The target is a bacterial zinc finger DksA/TraR C4-type domain-containing protein.

Target sequence: MKSINKKRERLAQECRDRLLALKSELINRVREQKKAFSTRPQLTGDEADQTFSIIEEQNLLISQERTQKLLLEIDGALERIVRGTFGICEETEEFIEADRLRLIPWTRLSIEGAEIRDARKKFYAK

Starting binder sequence: PSEELKEKFDEKLEDPEFSRKFYTQANLAIVEGAYSEKGFEAAFAKVVELLKEVFSDPDDLEEMANEIREILLKQAKLYKAGQ

Co-folded model of the target and the binder:
């Protein structure tokens, strides 16, 4: 077995452990957010208090949507580890930088791949 | 930061429990940073709390925190760009 393939397999297993830890933390955050929201005092008829409560609920829903999106990305990365396609940049087809995978183990893009996609977005003014 | 500070941090990362906590909080700071600077700073504060387990000297802590902040912000910007 070549040394490069062994290092990539070890990195993938390291990333798998980190993805599972992150997933567990996100599930815990959702549980704690629900607990905190459900135990809030009921607001009175004060218009400022009612406006603040509406803003708090909207912020919670945005946070939950972002968490669900990230959980989907985590599961996708875990599936790529199982399939053996983890760590391959979707834009360049080269292997993603190891330091980047340690910081964003769910990423599909190397630094170069992200820059290419960003440049494409700016050119089309999306 | 000095090579001594980096080596001390790398030695602490050999502890699986610390490494798990650090990378989980770093991951979250990157995600929050893709959305807003305020969210990044709130998440990064937890990374700083973990760095206090390694660095008791305030100047050492600040130096390492600043380097890690720059790394995480760069990754957050690139992550946002790739979305």
């Amino acid at each position: 077995m070549k040394s490069i393939n062994k290092k990539r397999e070890r990195l993938a297993q390291e990333c798998r452990d980190r993805l599972l830890a992150l997933k567990s933390e996100l599930i815990n955050r959702v549980r704690e957010q629900k607990k905190a929201f459900s135990t809030r005092p009921q607001l009175t008829g004060d218009e400022a208090d009612q406006t603040f409560s509406i803003i708090e609920e909207q912020n919670l829903l945005i946070s939950q949507e972002r968490t669900q999106k990230l959980l989907l990305e985590i599961d996708g990365a875990l599936e790529r580890i199982v399939r053996g396609t983890f760590g391959i940049c979707e834009e360049t087809e080269e292997f993603i930088e190891a330091d980047r995978l340690r910081l964003i183990p769910w990423t599909r893009l190397s630094i170069e791949g992200a820059e290419i996609r960003d440049a494409r977005k700016k050119f089309y003014a999306k | 930061p000095s090579e001594e500070l980096k080596e001390k941090f790398d030695e602490k990362l050999e502890d699986p429990e610390f490494s798990r906590k650090f990378y989980t909080q770093a991951n979250l700071a990157i995600v929050e940073g893709a959305y807003s600077e305020k969210g990044f700073e709130a998440a990064f504060a937890k990374v700083v709390e973990l760095l206090k387990e390694v660095f008791s000297d305030p100047d050492d802590l600040e130096e390492m925190a600043n380097e890690i902040r720059e790394i995480l912000l760069k990754q957050a910007k690139l992550y946002k760009a790739g979305q």

All structures and binding effects here are computed rather than measured, and they could be mistaken.

Would changing the binder with N27W hurt how it sticks to the target?

Prediction: Yes, it is predicted to hurt badly. N27, in the binder's second helix, rests against the target's L22 and W106 and hydrogen-bonds to the backbone of target L103. With tryptophan there, the candidate has no reliably modelled binding position, so its contacts cannot be read. A plausible inference is that the large ring system fits poorly where a small amide sat. N27 stays.

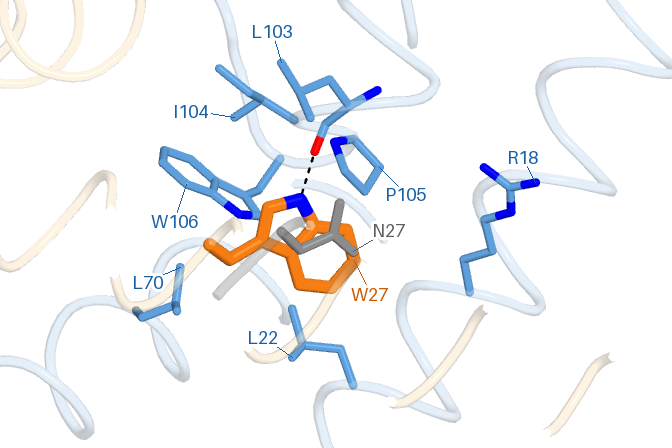
N27W is shown with the old side chain in gray, the new one in orange, and target residues including L22, L103 and W106 in blue. Dashes in these pictures mark polar contacts in a single prediction; the text goes by what most predictions agree on, which may be fewer bonds.

Relative to the best design so far, would Y79D be expected to raise or lower binding?

Prediction: Lower it, most likely. Y79, in the binder's fourth helix, lies against the target's I104 and W106 and forms hydrogen bonds with E73 and W106. Aspartate keeps only the contact with I104. It is probably too short to reach the tyrosine's polar partners, and it offers little surface to the target's nonpolar loop. The change is dropped.

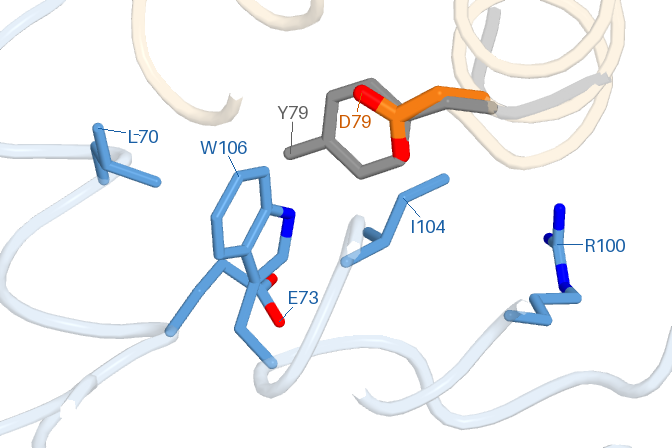
Y79D is shown near the target's E73, I104 and W106.

Does Y23K favour or disfavour binding to the target?

Prediction: It strongly disfavours binding in the model. The ring of Y23, in the binder's second helix, sits against the target's R18, R102 and L103. Lysine touches only R18, placing one positive charge beside another. Elsewhere, binder N27 gains a hydrogen bond to target R18 and binder E32 a salt bridge with target R66, while binder L28 and Y79 lose touch with target L22 and I104, respectively. The missing ring surface and the repulsion seem to outweigh the gains, and Y23 is retained.

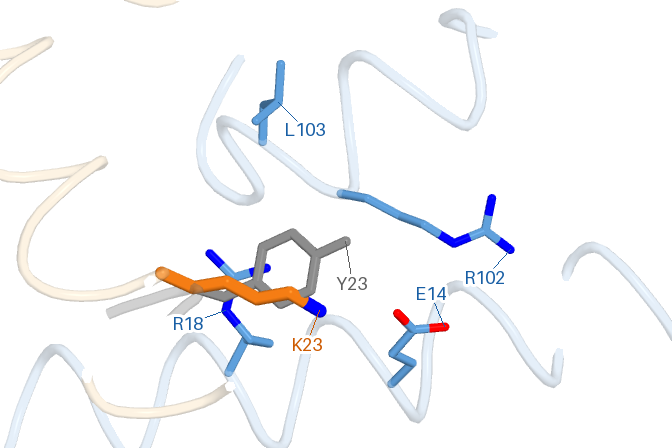
Y23K is shown beside the target's R18, R102 and L103.

Would N27F weaken the binder's hold on the target?

Prediction: Yes, it is expected to weaken it greatly. Phenylalanine keeps the asparagine's contacts with target L22 and W106 and reaches L70 as well, but its side chain cannot hydrogen-bond to the target backbone. Binder Y79 also loses its hydrogen bond to target W106, and binder L28 its contact with target L22. A new salt bridge from binder E32 to target R66 and relief of the like-charge pairing between binder K46 and target R29 do not compensate. Together with N27W, this suggests that the site suits a polar amide better than an aromatic ring. The candidate is set aside.

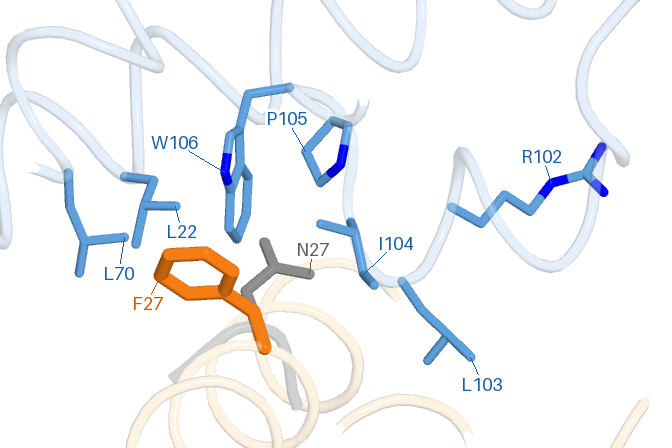
N27F is shown among the target's L22, L70, L103 and W106.

Compared with the best design so far, should R20W raise or lower binding?

Prediction: Neither; it would likely leave binding about the same. R20, in the binder's second helix, touches the target's A21, and tryptophan extends that contact to D17 and R18. Further along the helix, however, binder T24 parts from target E25, binder N27 from target L22, and binder L28 from target R29. The gains and losses may simply cancel. R20 stays.

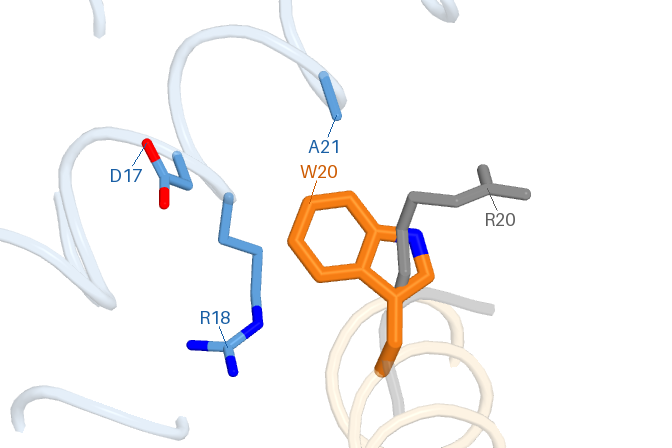
R20W is shown next to the target's D17, R18 and A21.

Is Y23A favourable or unfavourable for binding?

Prediction: It is computed to be very unfavourable. Where tyrosine meets the target's R18, R102 and L103, alanine only grazes R18. Binder L72 also comes away from target L103, and binder Y79 loses its hydrogen bond to target W106. Alanine brings no charge, so repulsion is unlikely to be the whole story for Y23K. Both candidates point to the loss of the tyrosine's broad surface. The change is not kept.

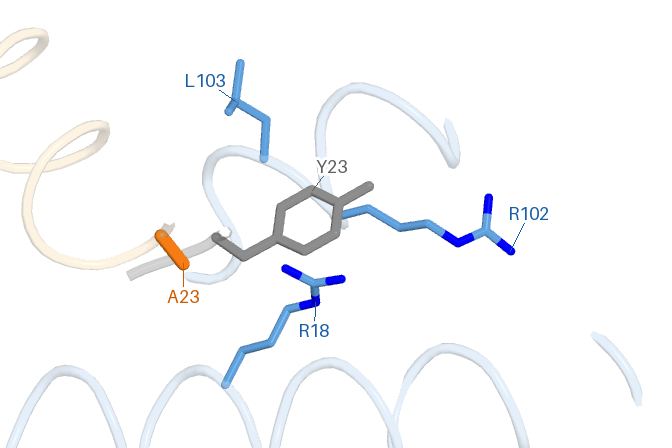
Y23A is shown with the target's R18, R102 and L103.

Would Q83L hurt how the binder sticks to the target?

Prediction: No, likely no real effect. Q83 is the binder's last residue, in a loop, and it hydrogen-bonds to the target's K121 through its backbone. Leucine makes the same bond, which may be why the side chain matters little. Elsewhere, target R29 loses both its contact with binder L28 and its like-charged neighbour, binder K46. Q83 remains.

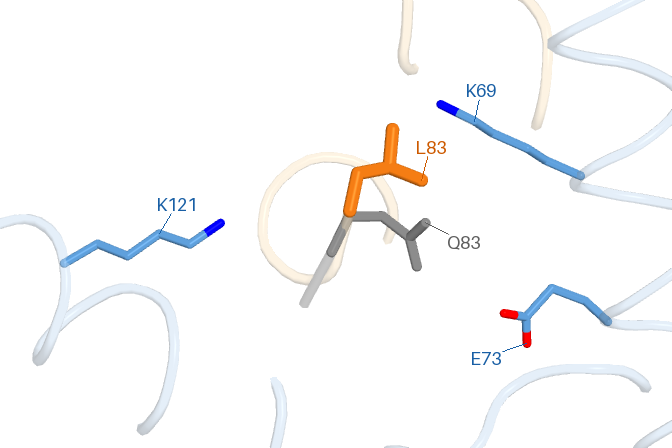
Q83L is shown near the target's K69, E73 and K121.

Would Y79K be expected to raise or lower binding relative to the best design so far?

Prediction: Lower it sharply, most likely. Lysine still touches the target's W106, but it gives up the tyrosine's contact with I104 and its hydrogen bonds to E73 and W106. Although lysine could in principle pair with the negative E73, no salt bridge appears. A flexible, charged chain seems a poor substitute for a rigid ring with a polar tip, so Y79 stays.

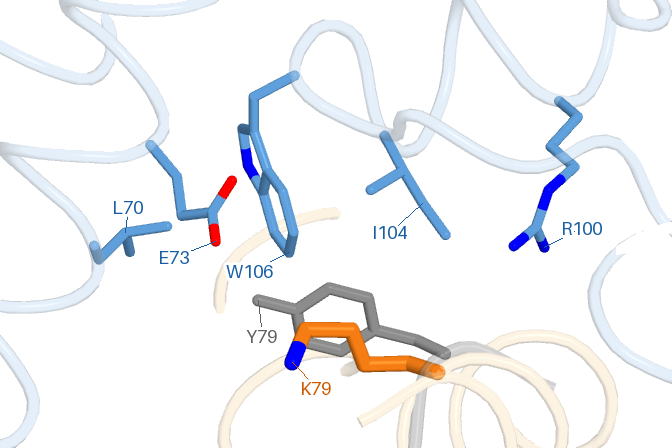
Y79K is shown beside the target's E73, I104 and W106.

Does K6A favour or disfavour binding?

Prediction: It does neither, according to the model. Position 6 is in the binder's first helix, and neither lysine nor alanine makes a lasting contact with the target from there. Removing this charged side chain apparently leaves the interface undisturbed. The change is not carried forward.

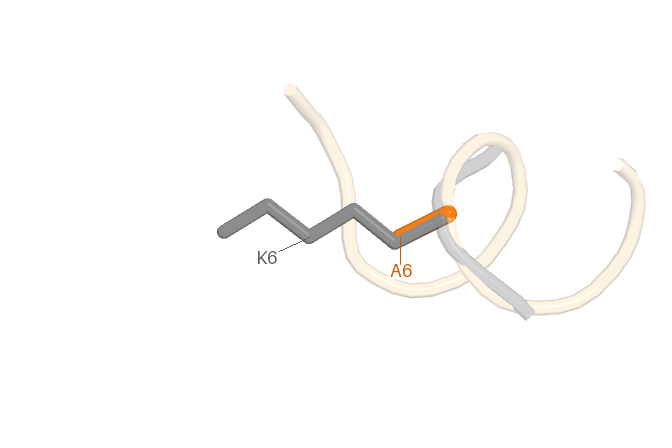
K6A is shown with no target residue near enough to be drawn.

Would Y79F harm the binder's grip on the target?

Prediction: Yes, the predicted harm is large. Phenylalanine is tyrosine without the hydroxyl group. It keeps the contacts with target I104 and W106 but loses the hydrogen bonds to E73 and W106. Binder K46 also moves away from the like-charged target R29, to no evident benefit. All three replacements at position 79 lack the tyrosine's hydrogen bonds, which suggests that the ring alone is not enough. The contacts do not explain why aspartate costs less than the other two. Y79 is kept.

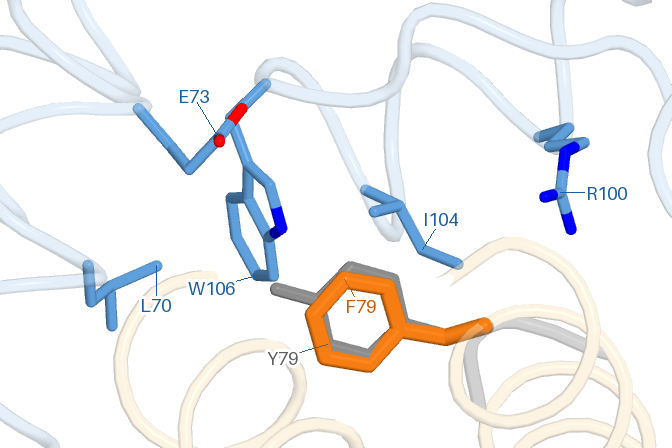
Y79F is shown with the target's E73, I104 and W106.

Against the best design so far, is I71W expected to raise or lower binding?

Prediction: Lower it, most likely. I71, in the binder's fourth helix, only brushes the target's L103, whereas tryptophan makes fuller contact with it. That would ordinarily look helpful, so the contacts do not account for the outcome. The larger side chain might strain the binder's own packing, but that is a guess. The candidate is dropped.

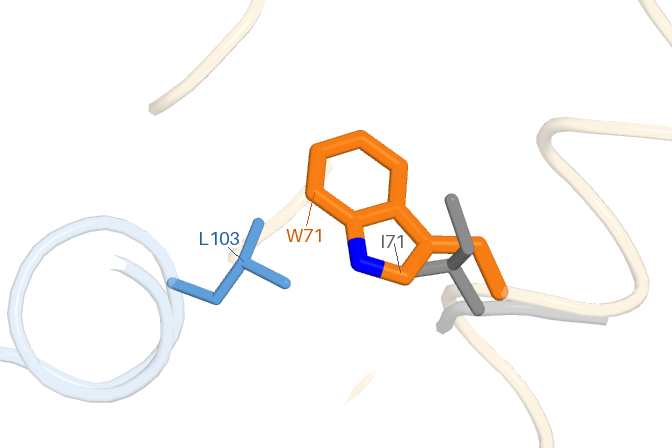
I71W is shown next to the target's L103.

Does L28V work for or against binding?

Prediction: It works strongly against binding in the model. L28, in the binder's second helix, nestles against the target's L22 and R29. The shorter valine only skims L22, E25 and R29. Binder L72 also loses contact with target L103, and binder Y79 its hydrogen bond to target W106. Leucine's reach appears to help seat the binder, and valine, branched close to the backbone, is also generally less at home in a helix. L28 stays.

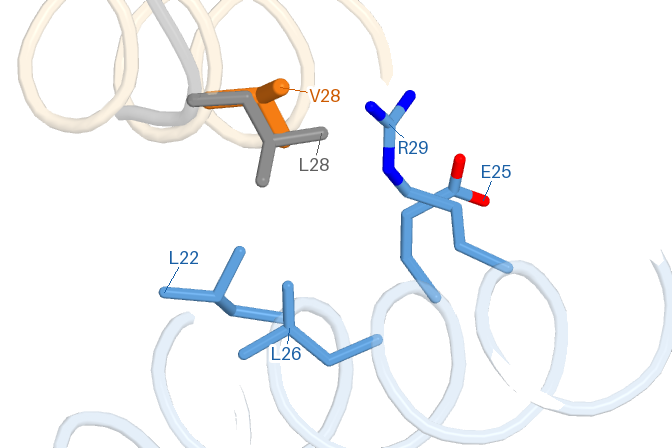
L28V is shown facing the target's L22, E25 and R29.

Would N27Q hurt how the binder sticks to the target?

Prediction: No, it should help, actually. Asparagine touches target L22 and W106 and hydrogen-bonds to the backbone of L103. Glutamine, one carbon longer, bonds to the backbone of R102 instead and lies along L103, P105 and W106. It no longer touches L22 in this candidate, and binder Q75 loses its contact with target L103. Unlike the aromatic replacements, glutamine keeps an amide, and its extra reach probably lets it fit the target's loop more closely. N27Q is carried forward, making this the best design so far.

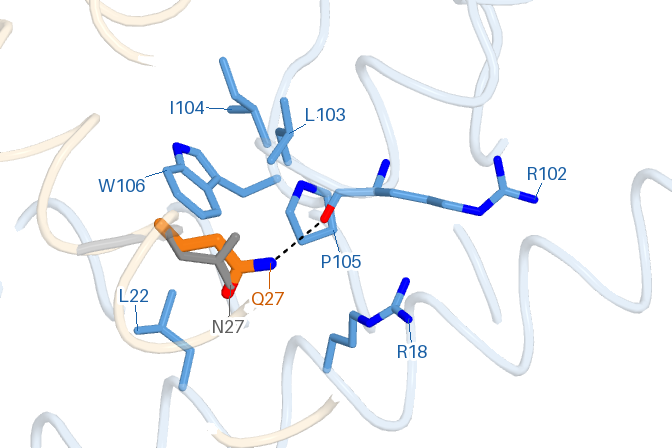
N27Q is shown among the target's R102, L103, P105 and W106.

Relative to the best design so far, now carrying N27Q, would Y35L raise or lower binding?

Prediction: Neither; binding would likely be about unchanged. Tyrosine and leucine both rest against the target's R66 from the binder's second helix, so this contact does not seem to need a ring. Binder Q75 loses touch with target I104, and binder Y79 loses its hydrogen bond to target E73, with little apparent cost. That hints that the bond to W106 is the more important one for Y79. Y35 stays.

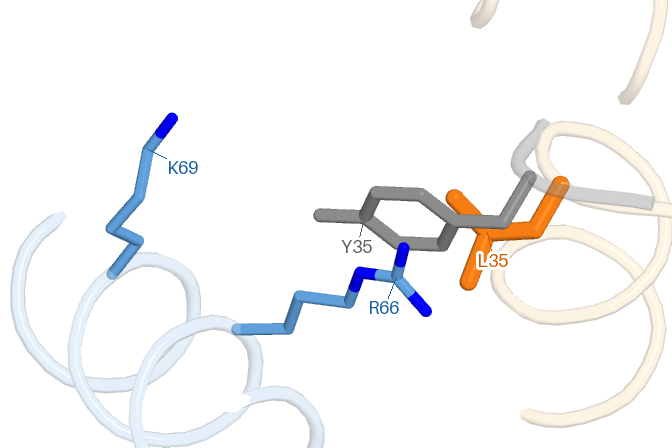
Y35L is shown near the target's R66 and K69.

Does V31T favour or disfavour binding?

Prediction: It is expected to do neither. V31, in the binder's second helix, touches the target's L70 and W106. Threonine has nearly the same shape, with a hydroxyl in place of a methyl group, and keeps both contacts. The site seems to tolerate some polarity at this size. The change is not adopted.

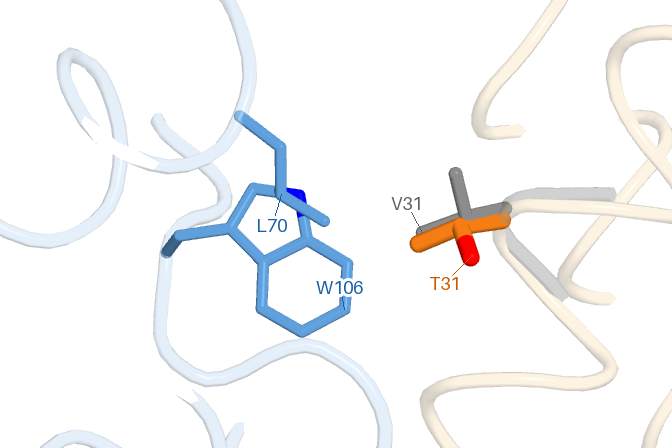
V31T is shown against the target's L70 and W106.

Would V31A weaken the binder's hold on the target?

Prediction: No, it is predicted to strengthen it. Alanine keeps valine's contact with target W106 but no longer reaches L70. The hydrogen bonds from binder Y79 to target E73 and from the backbone of binder Q83 to target K121 also disappear, so the contacts alone do not explain the gain. Alanine may stabilise the helix or ease crowding near W106, either of which would fit the lack of benefit from the valine-sized threonine. V31A is carried forward.

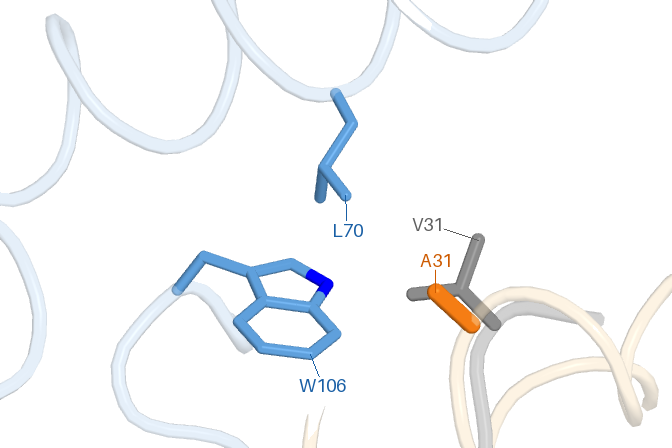
V31A is shown beside the target's L70 and W106.

The best design overall is N27Q+V31A, which is predicted to bind far better than the starting design and has a confidently modelled interface.

Final binder sequence: PSEELKEKFDEKLEDPEFSRKFYTQAQLAIAEGAYSEKGFEAAFAKVVELLKEVFSDPDDLEEMANEIREILLKQAKLYKAGQ

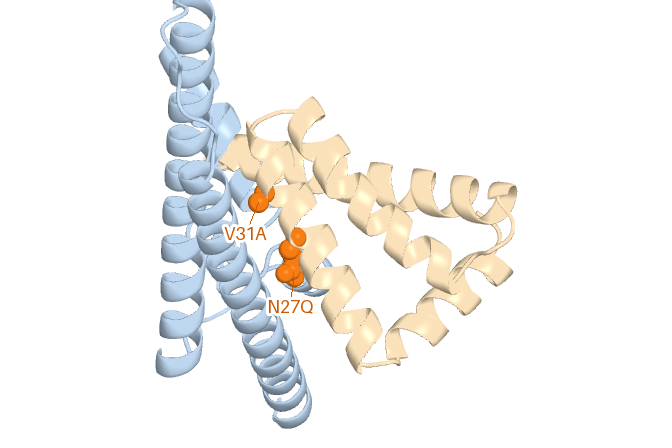
The whole final complex is shown with the target in pale blue, the binder in pale orange, and the side chains changed by N27Q+V31A as orange spheres.

The predictions favour a binder whose second and fourth helices cover the target's stretch from R102 to W106 and the nearby helical face around L22. Binder position 23 does best with tyrosine's broad ring against target R18, R102 and L103. Position 27 favours an amide that can hydrogen-bond to the target backbone, with glutamine ahead of asparagine. Position 28 needs leucine's reach toward target L22 and R29, while position 31 prefers a small alanine beside target W106. Position 79 favours tyrosine, whose ring meets target I104 and W106 and whose hydrogen bond to W106 persists in the final design.

The models argue against aromatic rings at binder position 27, lysine or alanine at 23, valine at 28, tryptophan at 71, and charged or hydroxyl-free replacements at 79. Positions 6, 20, 35 and 83 look more forgiving, though each is tested with only one change. Across these candidates, side chains of suitable length with well-placed hydrogen bonds are favoured over added bulk.